The target is a multi-ubiquitin domain-containing protein from Hyphomicrobiales.

Target sequence: MANPNADTVEIFVNTQPHHVSKGEISHADLVKIAYGVVGEEVRGYSVTYERGPNPDKPDDVLPFGGSIKVKKDMRFDVFPTGRS

Starting nanobody, numbered sequentially along the chain: QVQLQESGGGLVQPGGSLRLSCAASGFTSSISVARWYRQAPGEEREFVAFINLRLGIINYADSVKGRFTISRDNGKNTLYLQMNSLKPEDTAVYFCVARSRGGPDSWGQGTQVTVSS

Here is the predicted structure of the unmutated complex.
């Protein structure tokens, strides 16, 4: 049975630890965590990660509109891509 | 123990160039991700440049795009920030931050860049 008190996992976003719910995290969620930006403006941000859940490609880009299952100690780097 | 050492800062005239270096030691594997931040007195730390060496991805802040270039030395754990067409508003302490894949980020102590006539 699922743990009714299932907690967060620790990930890192732009060097800083964050505790996020188990399950999936989106490109938009990560932009909000890193910069407090929401809405259409999130499209102007790049998200990459290390130690992701796919063993064949554990380091990759998380595209706008995408989501990925979080894994403890994933490292996300979130930066603006300039005018886009 | 991981250590980052910045160098190459100094005083330069507007329009001039500087090349900052970030020498890494104590990493057991090559750097996967690196970035530069800067901070002027009384201001918040500002993103400057980012490189993901494994994915081949580079990002710059709009304020430096076209003037600054982040790169690395082949075969060494040394990162560079080439700064061209420098302006007084580029005056700041510049910090290098880097990690090997999946490891913790390490910060350098900073190097001062002053652009003044």
């Amino acid at each position: 049975m699922a743990n009714p008190n299932a907690d967060t996992v620790e990930i890192f976003v732009n060097t800083q630890p964050h505790h996020v719910s188990k399950g999936e995290i989106s490109h938009a969620d990560l932009v909000k965590i890193a910069y407090g930006v929401v809405g259409e403006e999130v499209r102007g941000y790049s998200v990459t990660y290390e130690r992701g859940p796919n063993p064949d490609k554990p380091d990759d880009v998380l595209p706008f509109g995408g989501s990925i299952k979080v894994k403890k100690d994933m490292r996300f780097d979130v930066f603006p891509t300039g005018r886009s | 123990q991981v250590q980052l050492q910045e160098s190459g800062g100094g005083l330069v005239q507007p329009g001039g160039s500087l090349r900052l270096s970030c020498a890494a030691s104590g990493f057991t594997s090559s750097i996967s991700v690196a970035r530069w931040y800067r901070q002027a007195p009384g201001e918040e730390r500002e993103f400057v440049a980012f490189i993901n060496l494994r994915l081949g991805i580079i990002n710059y802040a709009d304020s430096v795009k076209g003037r600054f270039t982040i790169s690395r030395d082949n075969g060494k754990n040394t990162l560079y920030l080439q700064m061209n067409s420098l302006k007084p508003e580029d005056t700041a302490v510049y910090f290098c931050v880097a990690r090997s894949r999946g490891g913790p980020d390490s910060w350098g102590q900073g190097t001062q860049v002053t652009v003044s006539s």

All structures and binding outcomes here are computed estimates, and none has been measured.

Problem: Is predicted binding worse or better with R99→A in the nanobody's CDR3?

Solution: Far worse, so the starting design remains the current lead. R99 forms salt bridges with target E50 and D77, while alanine only grazes target R51 and R75. Losing both bridges probably explains the drop.

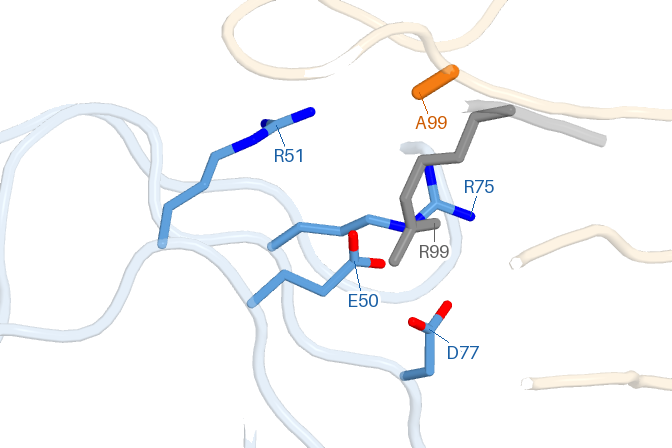
R99→A near target E50, R51, R75 and D77, with the old side chain gray, the new one orange and target residues blue. Only one of the repeated predictions is pictured each time, with dashes for its possible hydrogen bonds; the text follows the consensus of the predictions, so the two can differ.

Problem: Does combining F50→R in CDR2 with D105→N in CDR3 improve on the current lead?

Solution: No, predicted binding declines sharply. In the lead, F50 rests against target D77 and F79, while D105 touches target T15 and pairs with target R75. The candidate cannot be placed reliably, and neither replacement can be blamed alone.

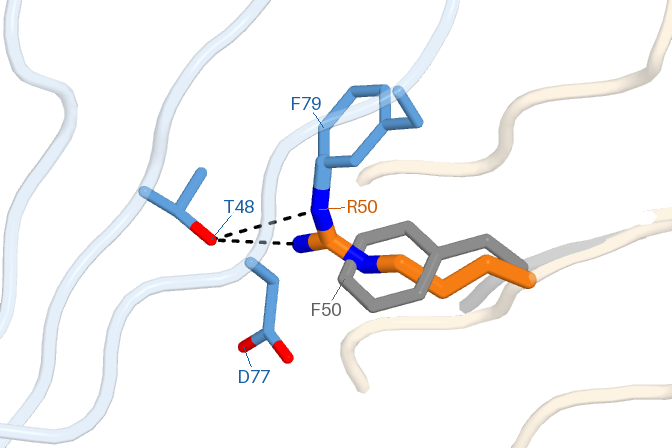
F50→R near target T48, D77 and F79.

Problem: Does the candidate with S32→N in CDR1 and G103→L in CDR3 bind more tightly than the current lead?

Solution: Yes, it is predicted to, and both replacements carry forward. Position 32 keeps its hydrogen bond to target E50, and position 103 its backbone hydrogen bond to target R75. Binder P104 gains contact with target R75, while binder R101 leaves target E50. These small shifts do not show which replacement helps.

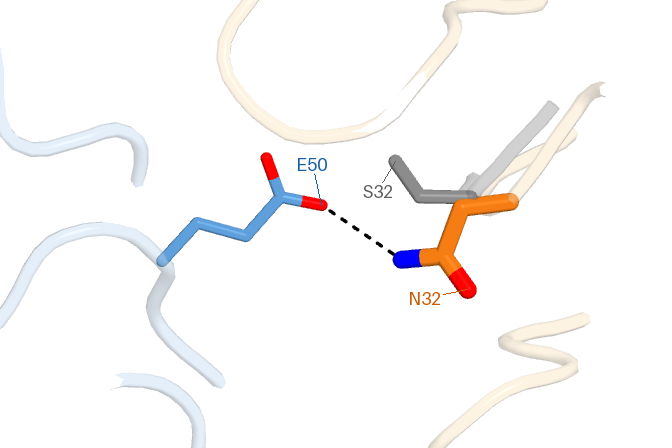
S32→N near target E50.

Problem: What is R54→Y in CDR2 likely to do to binding?

Solution: It is expected to diminish it greatly. R54 forms a salt bridge with target D59, which neutral tyrosine cannot reproduce. That is a plausible cause, though the candidate has no dependable modelled complex.

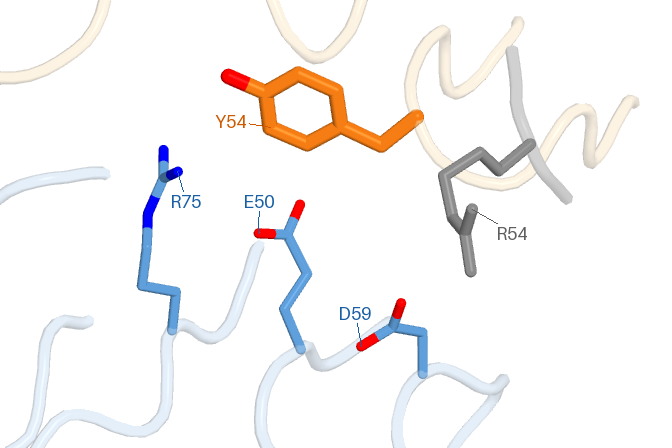
R54→Y near target E50, D59 and R75.

Problem: Is modelled binding worse or better with R99→H in CDR3?

Solution: Far worse, with no convincing bound arrangement. Histidine is shorter than arginine and mostly uncharged at neutral pH, so, like alanine, it probably cannot bridge target E50 and D77.

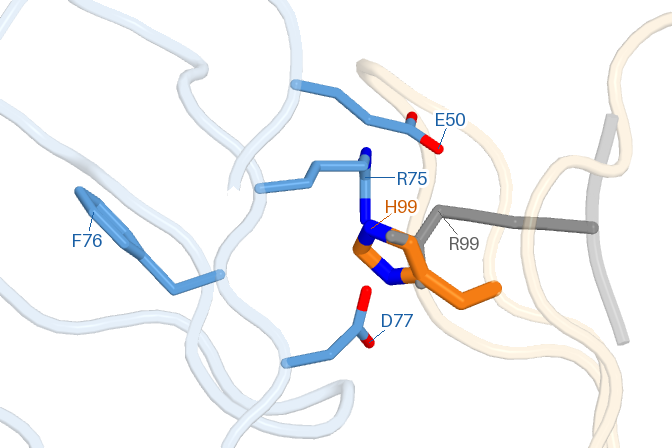
R99→H laid onto the earlier design's pose, near target E50, R75, F76 and D77.

Problem: Compared with the current lead, does D105→Y in CDR3 improve binding?

Solution: No, predicted binding is on a par, and D105 stays. In the lead, aspartate touches target T15. Tyrosine also reaches target N14 and D77, hydrogen-bonding to the latter. Binder R101 and G102 gain contacts too, but binder N32 loses its hydrogen bond to target E50, so gains and losses may cancel.

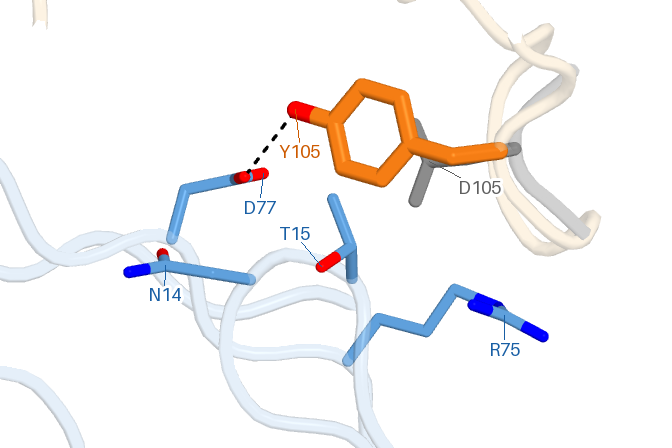
D105→Y near target N14, T15, R75 and D77.

Problem: Does the candidate with R54→L and I57→R, both in CDR2, bind more tightly?

Solution: No, it is predicted to bind much less tightly, and its placement is uncertain. Leucine cannot keep the salt bridge to target D59, and arginine puts a charge where I57 lies against target F79. Either or both could be responsible.

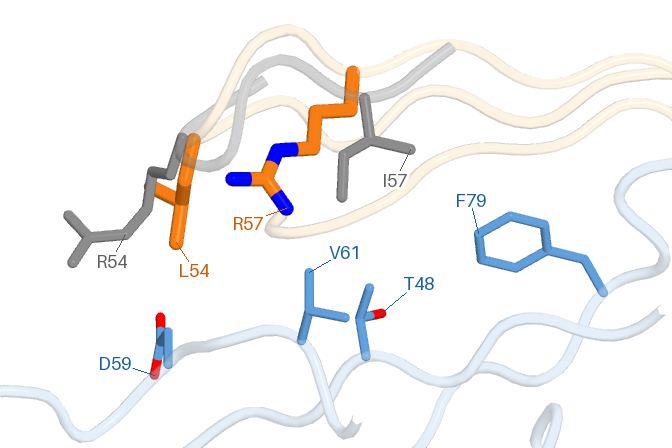
I57→R and R54→L laid onto the earlier design's pose, near target T48, D59, V61 and F79.

Problem: What is the likely effect of F50→M in CDR2?

Solution: Weaker predicted binding. Phenylalanine contacts both target D77 and F79, whereas methionine keeps only the latter. A flexible chain, though still hydrophobic, seems to cover this surface less well than a flat ring.

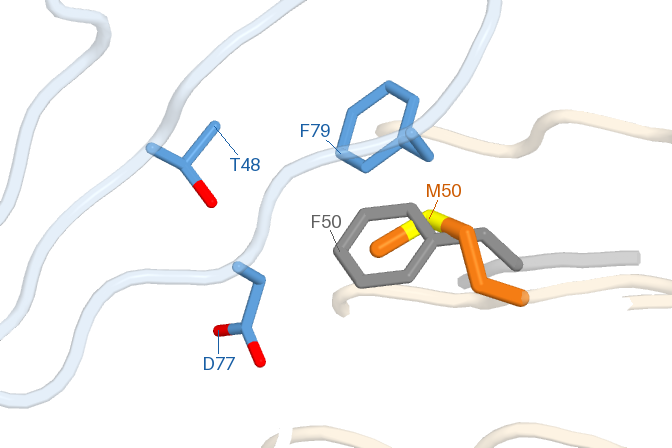
F50→M near target T48, D77 and F79.

Problem: Is computed binding worse or better with G102→Y in CDR3?

Solution: Better, and this candidate becomes the current lead. Glycine offers only a backbone hydrogen bond to target E50. Tyrosine keeps it, lies against target E50 and R51, and hydrogen-bonds to target D59. These additions apparently outweigh the loss of packing between binder R101 and target D59.

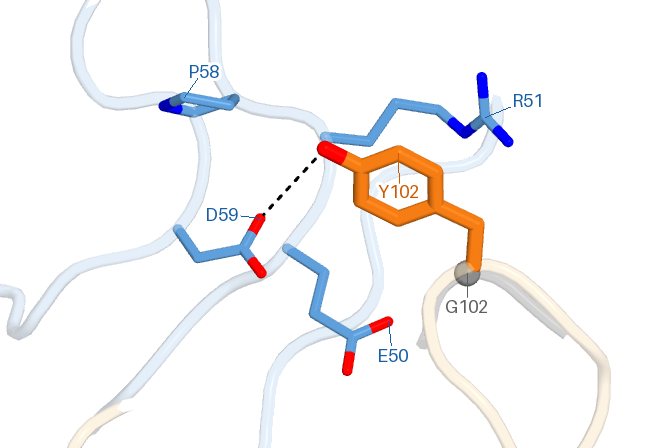
G102→Y near target E50, R51, P58 and D59.

Problem: Does pairing I57→V in CDR2 with P104→L in CDR3 improve on the current lead?

Solution: No, predicted binding declines steeply. Position 57 trades target F79 for T48, and leucine only skims target R75, where proline sat closely. Binder R35 and R54 gain contacts, but binder N32 and Y102 lose hydrogen bonds to target E50, and binder R101 loses its salt bridge to target D59. The interface seems to shift, though which replacement drives this is unclear.

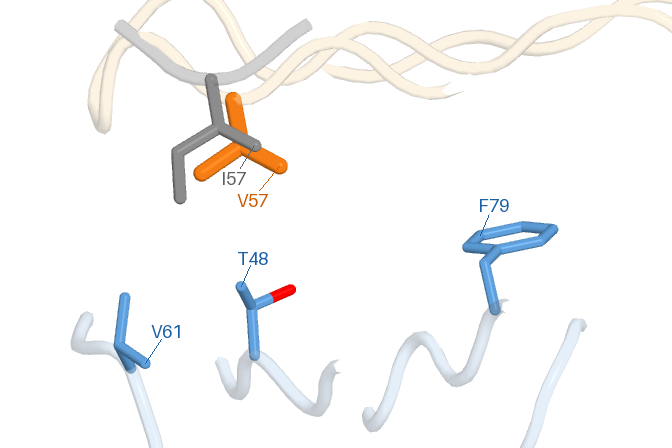
I57→V near target T48, V61 and F79.

Problem: Does the candidate with Y102→K in CDR3 bind more tightly?

Solution: No, far less tightly in the prediction. Lysine gives up tyrosine's contacts with target E50 and D59 and scarcely meets target R51. Hydrogen bonds from binder N32 to target E50 and from binder L103 to target R75 also disappear. Repulsion from the positive target R51 may contribute.

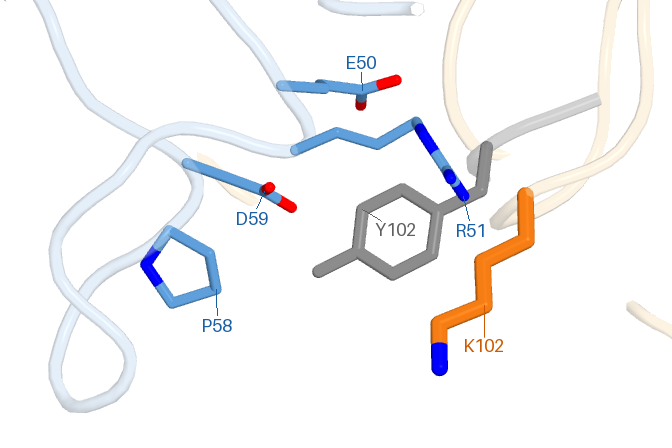
Y102→K near target E50, R51, P58 and D59.

Problem: What is F50→K in CDR2 likely to do to binding?

Solution: It is predicted to weaken it severely, and no reliable pose emerges. Although target D77 is acidic, lysine probably cannot substitute for the ring's packing against it and target F79, and burying a charge is costly.

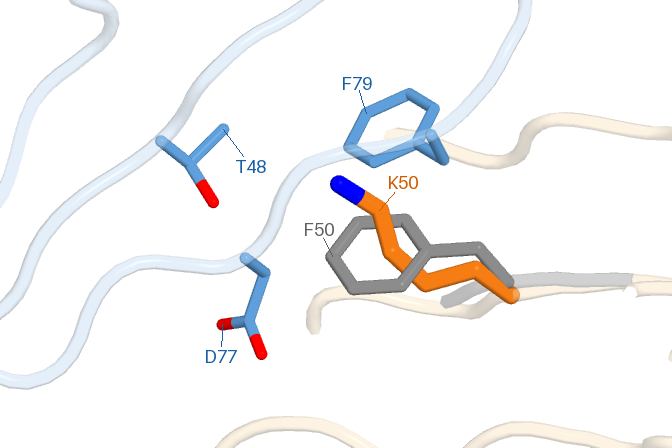
F50→K laid onto the earlier design's pose, near target T48, D77 and F79.

Problem: Is predicted binding worse or better with R35→T in CDR1 and N59→K in CDR2?

Solution: Far worse. R35 touches target N14 and forms a salt bridge with target D77, while threonine makes no lasting contact. Lysine keeps asparagine's contacts with target F79 and T81. This points toward the loss of R35, although neither replacement is tested alone.

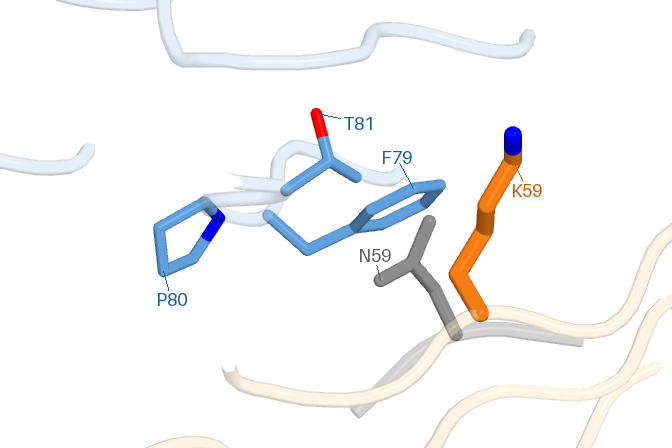
N59→K near target F79, P80 and T81.

Problem: Compared with the current lead, does V33→F in CDR1 with R99→S in CDR3 improve binding?

Solution: No, modelled binding falls sharply, and the complex is uncertain. V33 only brushes target E50 and D77, the acids that binder R99 bridges. Losing those bridges fits the earlier results at position 99, but the bulky phenylalanine may also crowd the site.

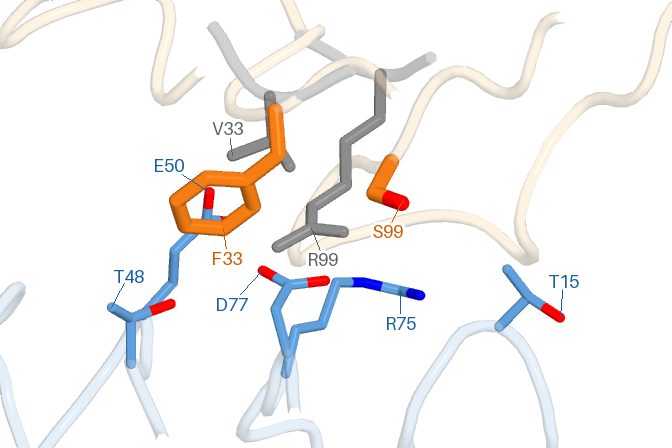
R99→S and V33→F laid onto the earlier design's pose, near target T15, T48, E50, R75 and D77.

Problem: Does the candidate with Y102→R in CDR3 bind more tightly than the current lead?

Solution: No, it is expected to bind far less tightly. Like lysine, arginine keeps only a glancing contact with target R51, and binder N32 and L103 again lose their hydrogen bonds. Since glycine is tolerated here, a long positive side chain seems to do harm beyond removing the ring.

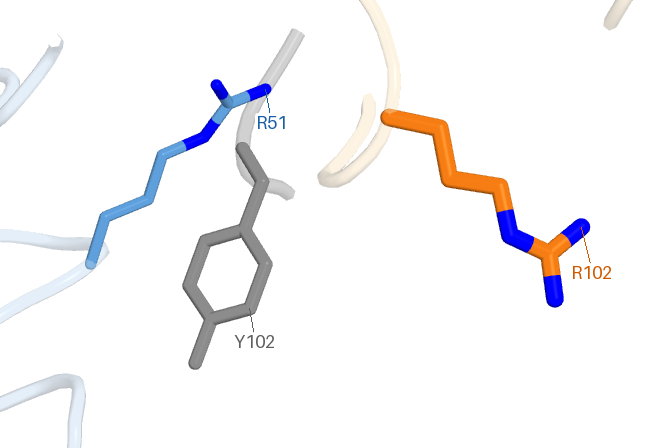
Y102→R near target R51, with the old binder laid onto the new pose.

Problem: What is the likely effect of R101→Y in CDR3?

Solution: Diminished predicted binding, so R101 stays. Tyrosine exchanges the salt bridge to target D59 for a hydrogen bond and settles against target E50, R51 and D59. Meanwhile, binder Y102 loses its contacts with target E50 and R51, suggesting that the two rings compete for one patch.

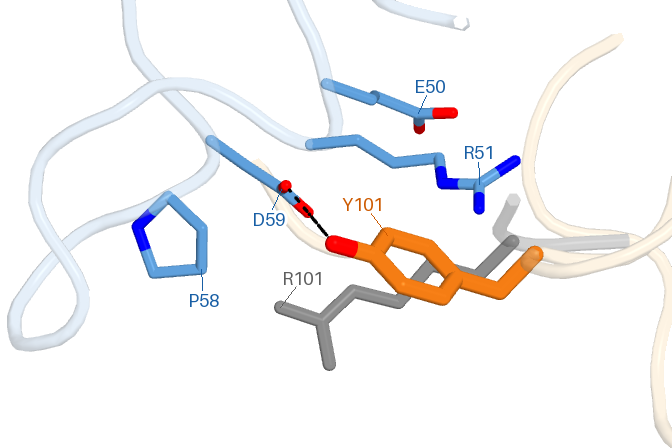
R101→Y near target E50, R51, P58 and D59.

The best design overall carries S32→N, G102→Y and G103→L. It has a confidently modelled interface and is predicted to bind better than the start.

Final sequence: QVQLQESGGGLVQPGGSLRLSCAASGFTSSINVARWYRQAPGEEREFVAFINLRLGIINYADSVKGRFTISRDNGKNTLYLQMNSLKPEDTAVYFCVARSRYLPDSWGQGTQVTVSS

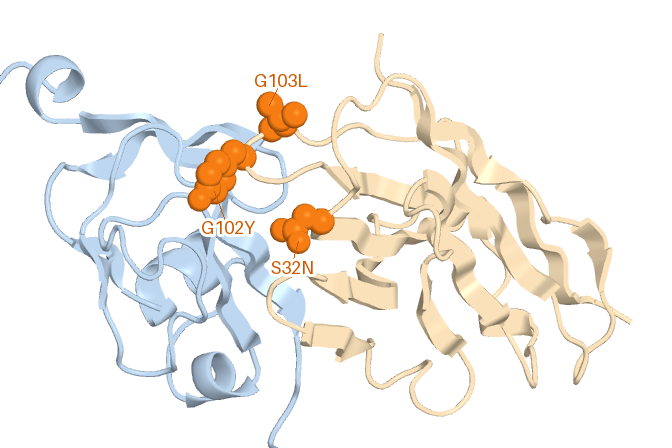
The whole final complex, with the target pale blue, the binder pale orange and the side chains that differ from the start as orange spheres.

The predictions favor a binder that meets the target's acids with arginines: R99 for target E50 and D77, R54 and R101 for target D59, and probably R35 for target D77. Around target F79 they favor hydrophobic packing, with an aromatic ring at binder position 50, accompanied in the models by binder F47 and I57. At binder position 102 they prefer tyrosine, which can lie against target E50 and R51 while hydrogen-bonding to target D59. Binder N32 and L103 are supported only as a pair, and position 105 accepts either aspartate or tyrosine.

The predictions argue against removing those arginines, placing a second tyrosine at binder position 101, or adding positive charge at binder positions 50 and 102, even with target acids nearby.